Designing a nanobody against a DUF4406 domain-containing protein

The target was a DUF4406 domain-containing protein from Sphingobacteriaceae, with the sequence: MNKPKLYISGAITGKPDLNRTKFANATKTFRDLGYIVVNPHEICYDLKEDEWNQCMRRCIIALMDCDTVILLDDWQSSTGATVEYQLAFGIGMEVFNIDLFLKCIQP

The starting binder was a 117-residue nanobody: EVQLVESGGGLVQPGGSLRLSCAASGGTSGNNMMGWFRQAPGKEREFVAAILMRWDITAYADSVKGRFTISADNSKNTAYLQMNSLKPEDTAVYYCAKYRGADGIDWGQGTLVTVSS

Every structure and outcome described here was computed rather than measured. Residues are numbered sequentially along each chain, not by an antibody convention.

The site combined a hydrophobic patch (target Phe96, Leu100, Phe101, Cys104 and Ile105) with polar groups around target Glu94 and the target's N-terminus. The nanobody's first binding loop, CDR1, hydrogen-bonded to the strand carrying Glu94 and Val95 and reached onto the patch. CDR2 stretched from the patch to the N-terminus, and CDR3 lay against Leu100. Each trial altered the best design so far, called the parent.

1. Replacing binder leucine 52 with valine was predicted to lower affinity. The CDR2 leucine had rested on target Phe101 and Cys104, whereas the variant could not be placed reliably. The shorter valine may have failed to reach this hydrophobic surface.

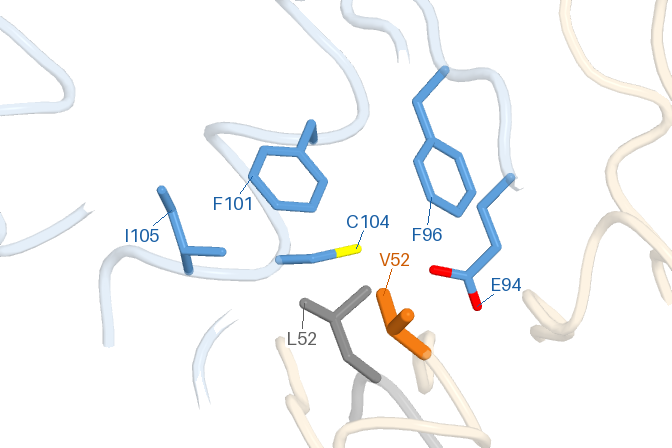
Leucine 52 to valine near target Phe96, Phe101 and Cys104, with the old side chain gray, the new one orange and target residues blue. Each close-up shows one of several predicted models, with close polar atoms joined by dashes; the text follows the consensus of the predictions, so the two can differ.

2. The prediction for binder isoleucine 57 to phenylalanine was a setback. Ile57, in CDR2, had lain against target Lys3, whose long side chain offers nonpolar surface. No dependable binding mode emerged for the variant, perhaps because a rigid ring fitted poorly there.

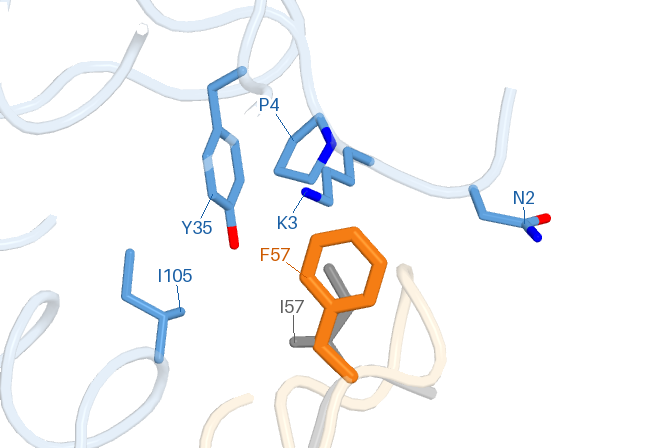
Isoleucine 57 to phenylalanine, overlaid on the parent's pose, near target Lys3, Pro4 and Tyr35.

3. After binder asparagine 31 to lysine and threonine 58 to phenylalanine, computed affinity was reduced. Asn31 had hydrogen-bonded to the backbone of target Val95 and touched Phe96, while Thr58 only grazed target Cys104. The variant's placement was uncertain. Losing the hydrogen bond was a plausible cause, but neither replacement was tested alone.

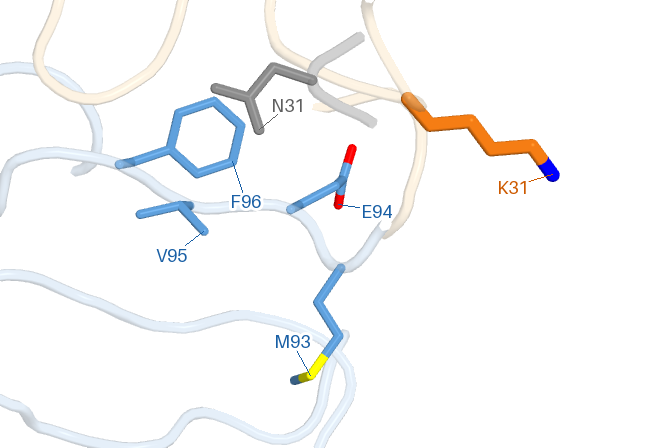
Asparagine 31 to lysine, overlaid on the parent's pose, near target Glu94, Val95 and Phe96.

4. Together, binder asparagine 32 to arginine and alanine 102 to proline were predicted to strengthen the interaction greatly. Position 32 kept its backbone hydrogen bond to target Glu94. In CDR3, Ala102 had merely brushed the target, but proline settled against target Leu71, Trp75 and Tyr85. Binder Asn31 shifted its packing from target Phe96 to Glu94, and binder Ala50 and Ile105 lost contacts. Proline's nonpolar ring may have filled out the interface while stiffening the loop, although the arginine could also have contributed. This variant became the parent.

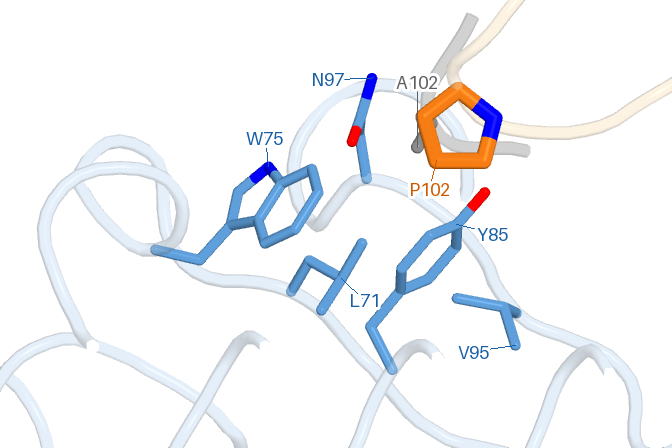
Alanine 102 to proline beside target Leu71, Trp75 and Tyr85.

5. For binder tyrosine 99 to phenylalanine, the conclusion was that predicted binding deteriorated. Tyr99, in CDR3, had touched target Phe96 and Leu100. Phenylalanine kept only Leu100, though binder Asn31 regained Phe96. Since the side chains differ only by a hydroxyl, that group may have helped seat the ring.

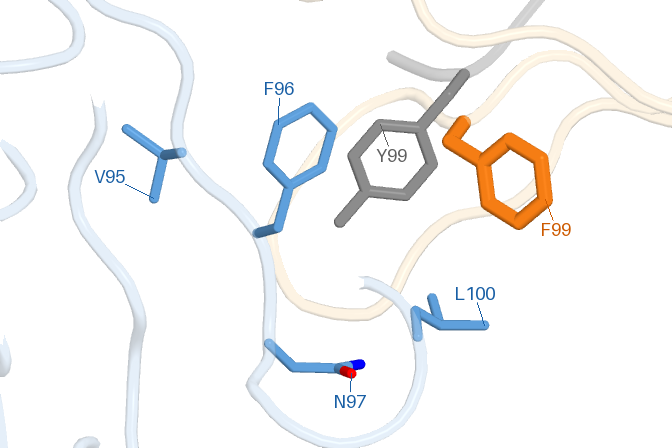
Tyrosine 99 to phenylalanine beside target Phe96 and Leu100.

6. With binder alanine 59 changed to tryptophan, modelled binding appeared greatly diminished. The alanine had sat against target Cys104, and the variant found no convincing position on the target. A space suited to a methyl group probably could not take an indole.

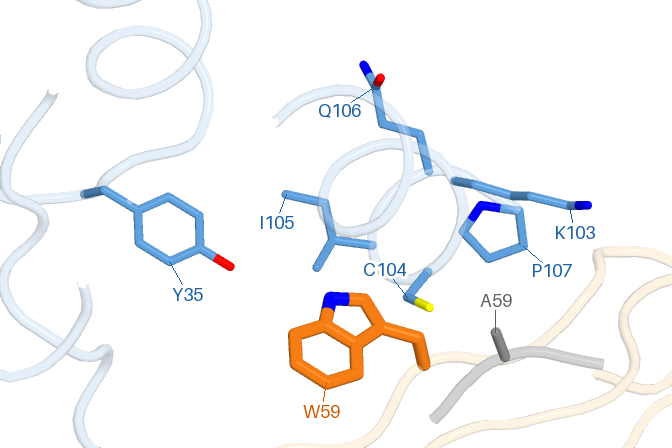
Alanine 59 to tryptophan near target Cys104, Ile105 and Pro107.

7. Binder glycine 30 to leucine was classed by the prediction as affinity-lowering. Glycine had skimmed target Gly92, Met93 and Glu94. Leucine made firmer contact with Gly92, and binder Asn31 gained target Phe96. These added contacts did not explain the decline.

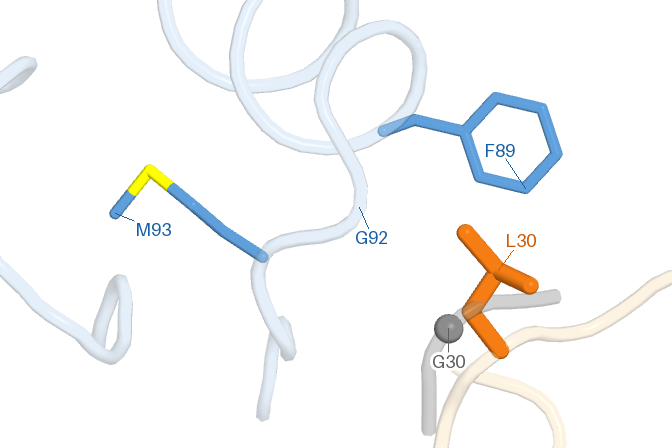
Glycine 30 to leucine near target Phe89, Gly92 and Met93.

8. Binder isoleucine 57 to asparagine with tyrosine 99 to phenylalanine amounted to a predicted setback. Ile57 had rested on target Ile105 in this parent, whereas asparagine only brushed target Met1, Lys3 and Tyr35. Position 99 kept target Leu100 and exchanged Phe96 for Cys104. Because that replacement had already been unfavorable alone, the asparagine's share was unclear.

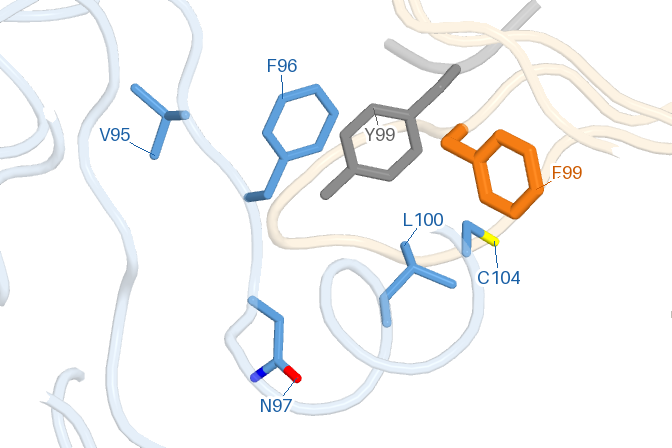
Tyrosine 99 to phenylalanine among target Phe96, Leu100 and Cys104.

9. Predicted affinity after binder leucine 52 to isoleucine and tryptophan 55 to phenylalanine was sharply reduced. Leu52 had contacted target Phe96, Phe101 and Cys104. Trp55 had covered target Asn2, Lys3, Pro4 and Asp67 and hydrogen-bonded to Glu94. No reliable complex was obtained. Branching nearer the backbone at 52, a smaller ring without a hydrogen-bond donor at 55, or both could have been responsible.

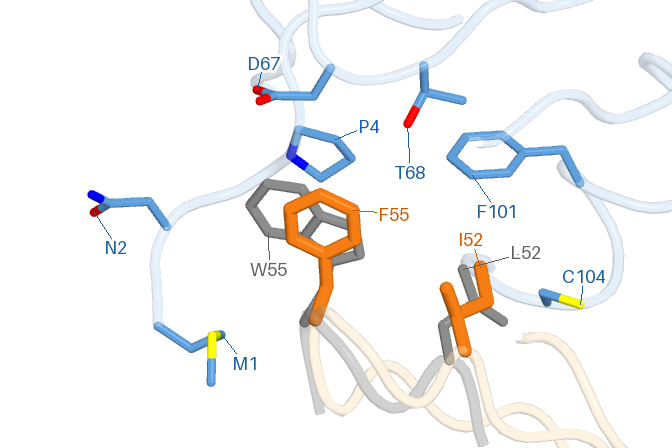
Tryptophan 55 to phenylalanine and leucine 52 to isoleucine, with target Pro4, Asp67, Phe101 and Cys104.

10. The main point about binder tyrosine 99 to glutamine was that it greatly weakened the modelled interaction. The ring that had lain on target Phe96 and Leu100 was gone, and the binding mode became uncertain. A flexible, polar amide was probably a poor match for those hydrophobic residues.

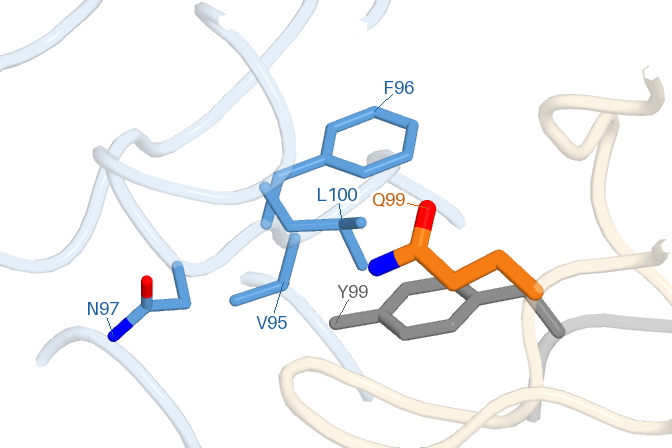
Tyrosine 99 to glutamine near target Phe96, Asn97 and Leu100.

11. The result for binder methionine 33 to isoleucine was that computed binding deteriorated badly. Met33 had reached from CDR1 to target Phe96, Leu100 and Cys104, but the variant could not be positioned with confidence. Both side chains are hydrophobic, which suggested a problem of shape, since isoleucine is bulky close to the backbone.

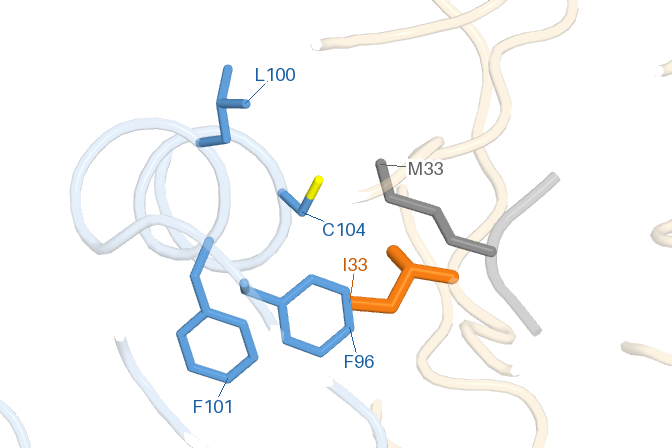
Methionine 33 to isoleucine facing target Phe96, Leu100 and Cys104.

12. In the presence of binder glycine 30 to serine and arginine 100 to serine, predicted binding appeared enhanced. Ser30 rested on target Gly92, which glycine had only skimmed. Arg100 had grazed target Phe89, and its replacement made no lasting contact. Binder Pro102 gained a backbone-to-backbone hydrogen bond with target Asn97, while packing on the hydrophobic patch was gained by binder Asn31 and Ala50 and partly lost by Met33, Leu52 and Tyr99. The loops may have settled differently, but neither serine could be credited alone. Both were carried into the new parent.

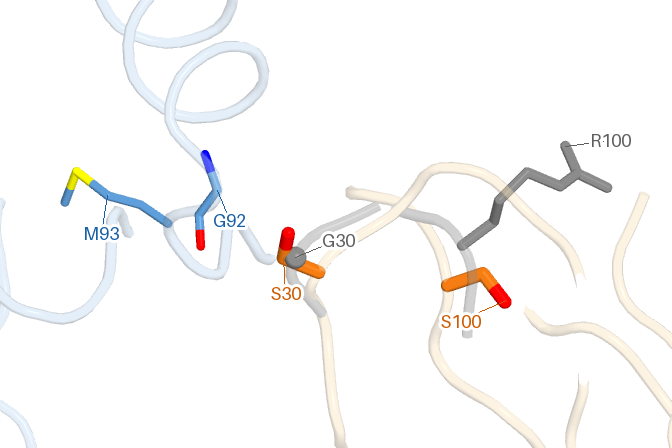
Glycine 30 to serine and arginine 100 to serine, with target Gly92 and Met93.

13. The variant with binder alanine 50 to lysine and leucine 52 to glutamine was predicted to have much lower affinity. Ala50 had touched target Cys104, and Leu52 target Phe96 and Phe101. No trustworthy arrangement remained. Burying a charge or an amide against this nonpolar surface was probably costly, though the effects were not separated.

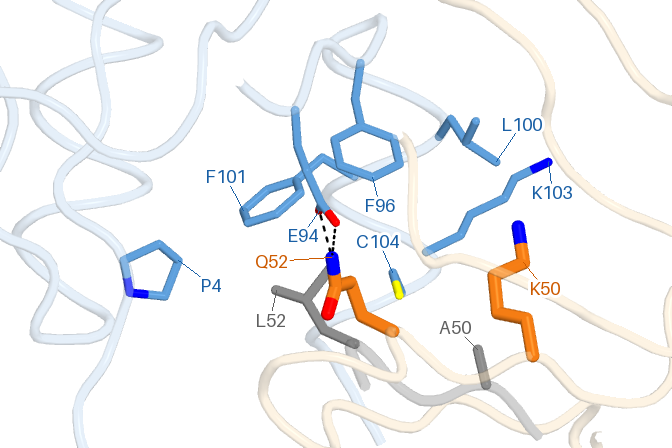
Leucine 52 to glutamine and alanine 50 to lysine near target Phe96, Phe101 and Cys104.

14. In summary, binder asparagine 31 to glycine with tryptophan 55 to tyrosine was a large computed setback. Asn31 had lain against target Glu94 and Phe96 and hydrogen-bonded to the Val95 backbone, while Trp55 had covered the target's N-terminal residues and Asp67. The variant's position was unresolved. Glycine may have removed an anchor and loosened CDR1, but this trial could not exclude a cost from the tyrosine.

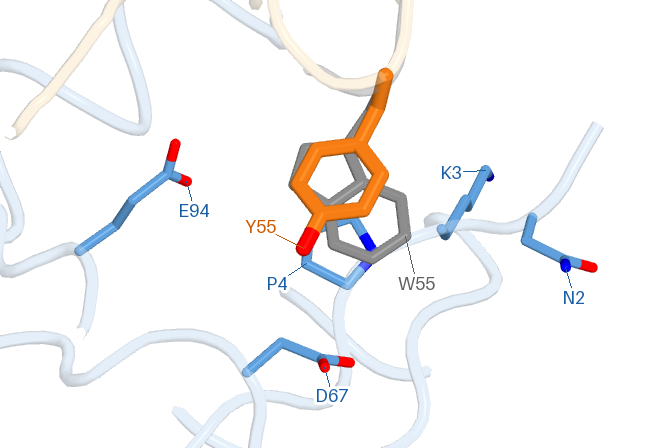
Tryptophan 55 to tyrosine near target Lys3, Pro4, Asp67 and Glu94.

15. After binder serine 30 to leucine and isoleucine 57 to leucine, expected affinity was greatly reduced. Position 30 still touched target Gly92, while position 57 kept target Tyr35 but lost Lys3. Leucine at 30 had also fared poorly in trial 7, so the lost contact was not necessarily the cause.

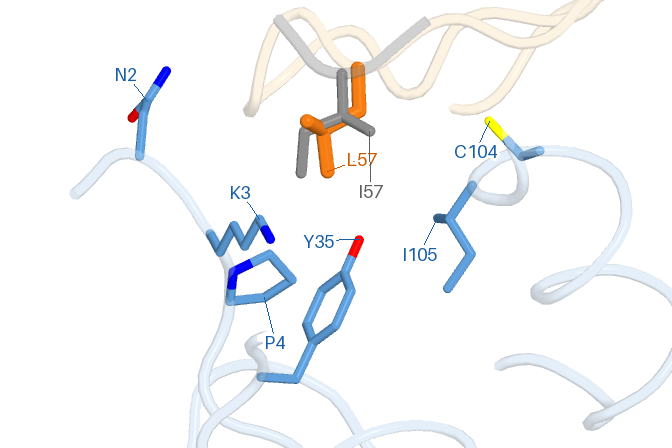
Isoleucine 57 to leucine beside target Lys3 and Tyr35.

16. Binder isoleucine 57 to phenylalanine, tried again on the current parent, greatly weakened the predicted interaction. The ring kept isoleucine's contacts with target Lys3 and Tyr35 and added Pro4. However, binder Asn31 lost its packing against target Glu94, and binder Ile105 left target Leu100. The extra bulk may have disturbed the wider fit, consistent with trial 2.

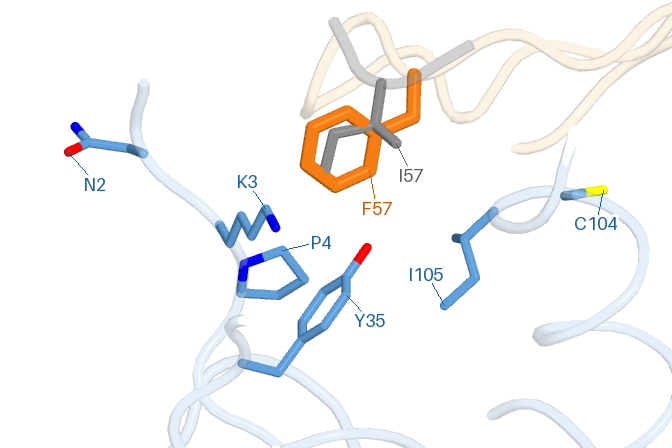
Isoleucine 57 to phenylalanine beside target Lys3, Pro4 and Tyr35.

17. For binder tryptophan 55 to tyrosine with aspartate 103 to serine, predicted binding held roughly steady. Tyrosine retained target Lys3 and Pro4 but gave up Asn2 and Asp67, and serine lost the aspartate's hydrogen bond to target Gln76. Those contacts seemed dispensable unless the replacements offset each other, which pointed toward the loss of binder Asn31 as the likelier problem in trial 14. The parent was retained.

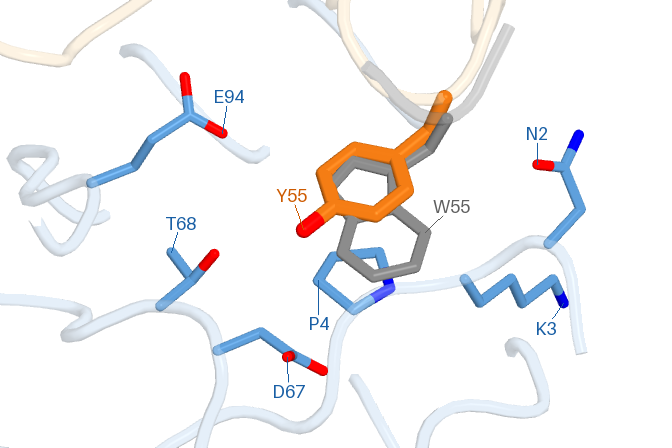
Tryptophan 55 to tyrosine with target Asn2, Lys3, Pro4 and Asp67.

18. With binder threonine 58 changed to serine, modelled binding appeared essentially unaffected. Either residue only grazed target Cys104, so threonine's methyl group probably did little at the interface. Binder Leu52 regained contact with that cysteine, but the replacement was not carried forward.

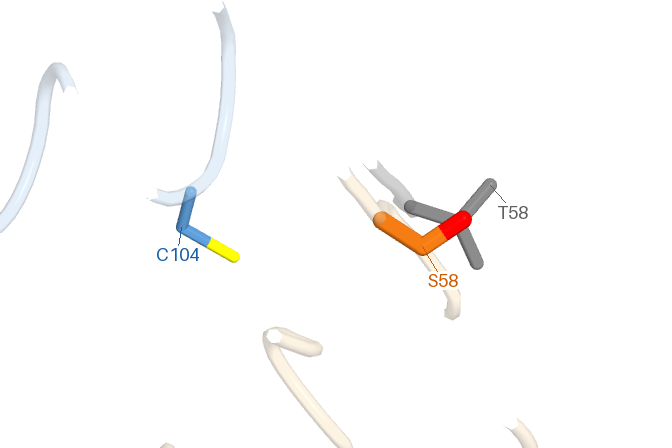
Threonine 58 to serine near target Cys104.

19. Binder methionine 33 to alanine was predicted to be affinity-enhancing. Alanine kept the contact with target Phe96 and gave up Cys104. Binder Leu52 and Tyr99 now both reached that cysteine, Leu52 exchanged target Phe96 for Ile105, and binder Ala59 lost its contact with the cysteine. A small side chain may have let its neighbors close in, where the branched isoleucine of trial 11 may have obstructed them. This replacement was kept.

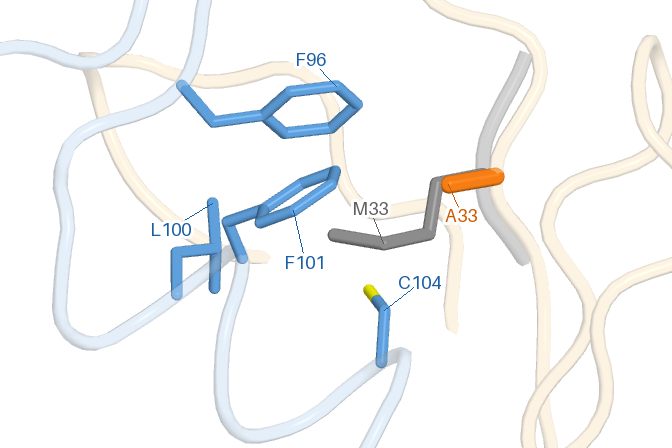
Methionine 33 to alanine facing target Phe96, Phe101 and Cys104.

The design from trial 19 was the best overall and was predicted to bind far better than the starting nanobody. It carried glycine 30 to serine, asparagine 32 to arginine, methionine 33 to alanine, arginine 100 to serine and alanine 102 to proline.

Its sequence was: EVQLVESGGGLVQPGGSLRLSCAASGGTSSNRAMGWFRQAPGKEREFVAAILMRWDITAYADSVKGRFTISADNSKNTAYLQMNSLKPEDTAVYYCAKYSGPDGIDWGQGTLVTVSS

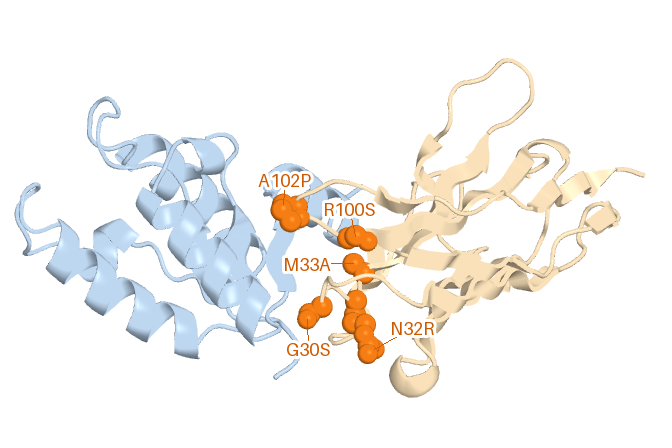
The whole final complex, with the target pale blue, the binder pale orange and side chains that differ from the start as orange spheres.

On the target's hydrophobic patch, the predictions favored fit over bulk: leucine at binder position 52, tyrosine at 99, and small alanines at 33, 50 and 59. Along the target strand at Glu94 and Val95, the favored designs kept the hydrogen bonds of binder Asn31 and the position 32 backbone, and the best retained a salt bridge from binder Arg54, which was never varied. Near the target's N-terminus, the predictions favored isoleucine at binder 57 and accepted tryptophan or, in one pairing, tyrosine at 55. The largest predicted gain came with binder Pro102, against target Leu71 and Tyr85, together with binder Arg32. The paired serines at binder 30 and 100 added to it.

The predictions argued against large rings at binder 57 and 59, branching next to the backbone at 33 and 52, leucine at 30, and phenylalanine or glutamine at 99. On the weaker evidence of paired replacements, they also discouraged removing Asn31 or placing charged or polar groups at 50 and 52.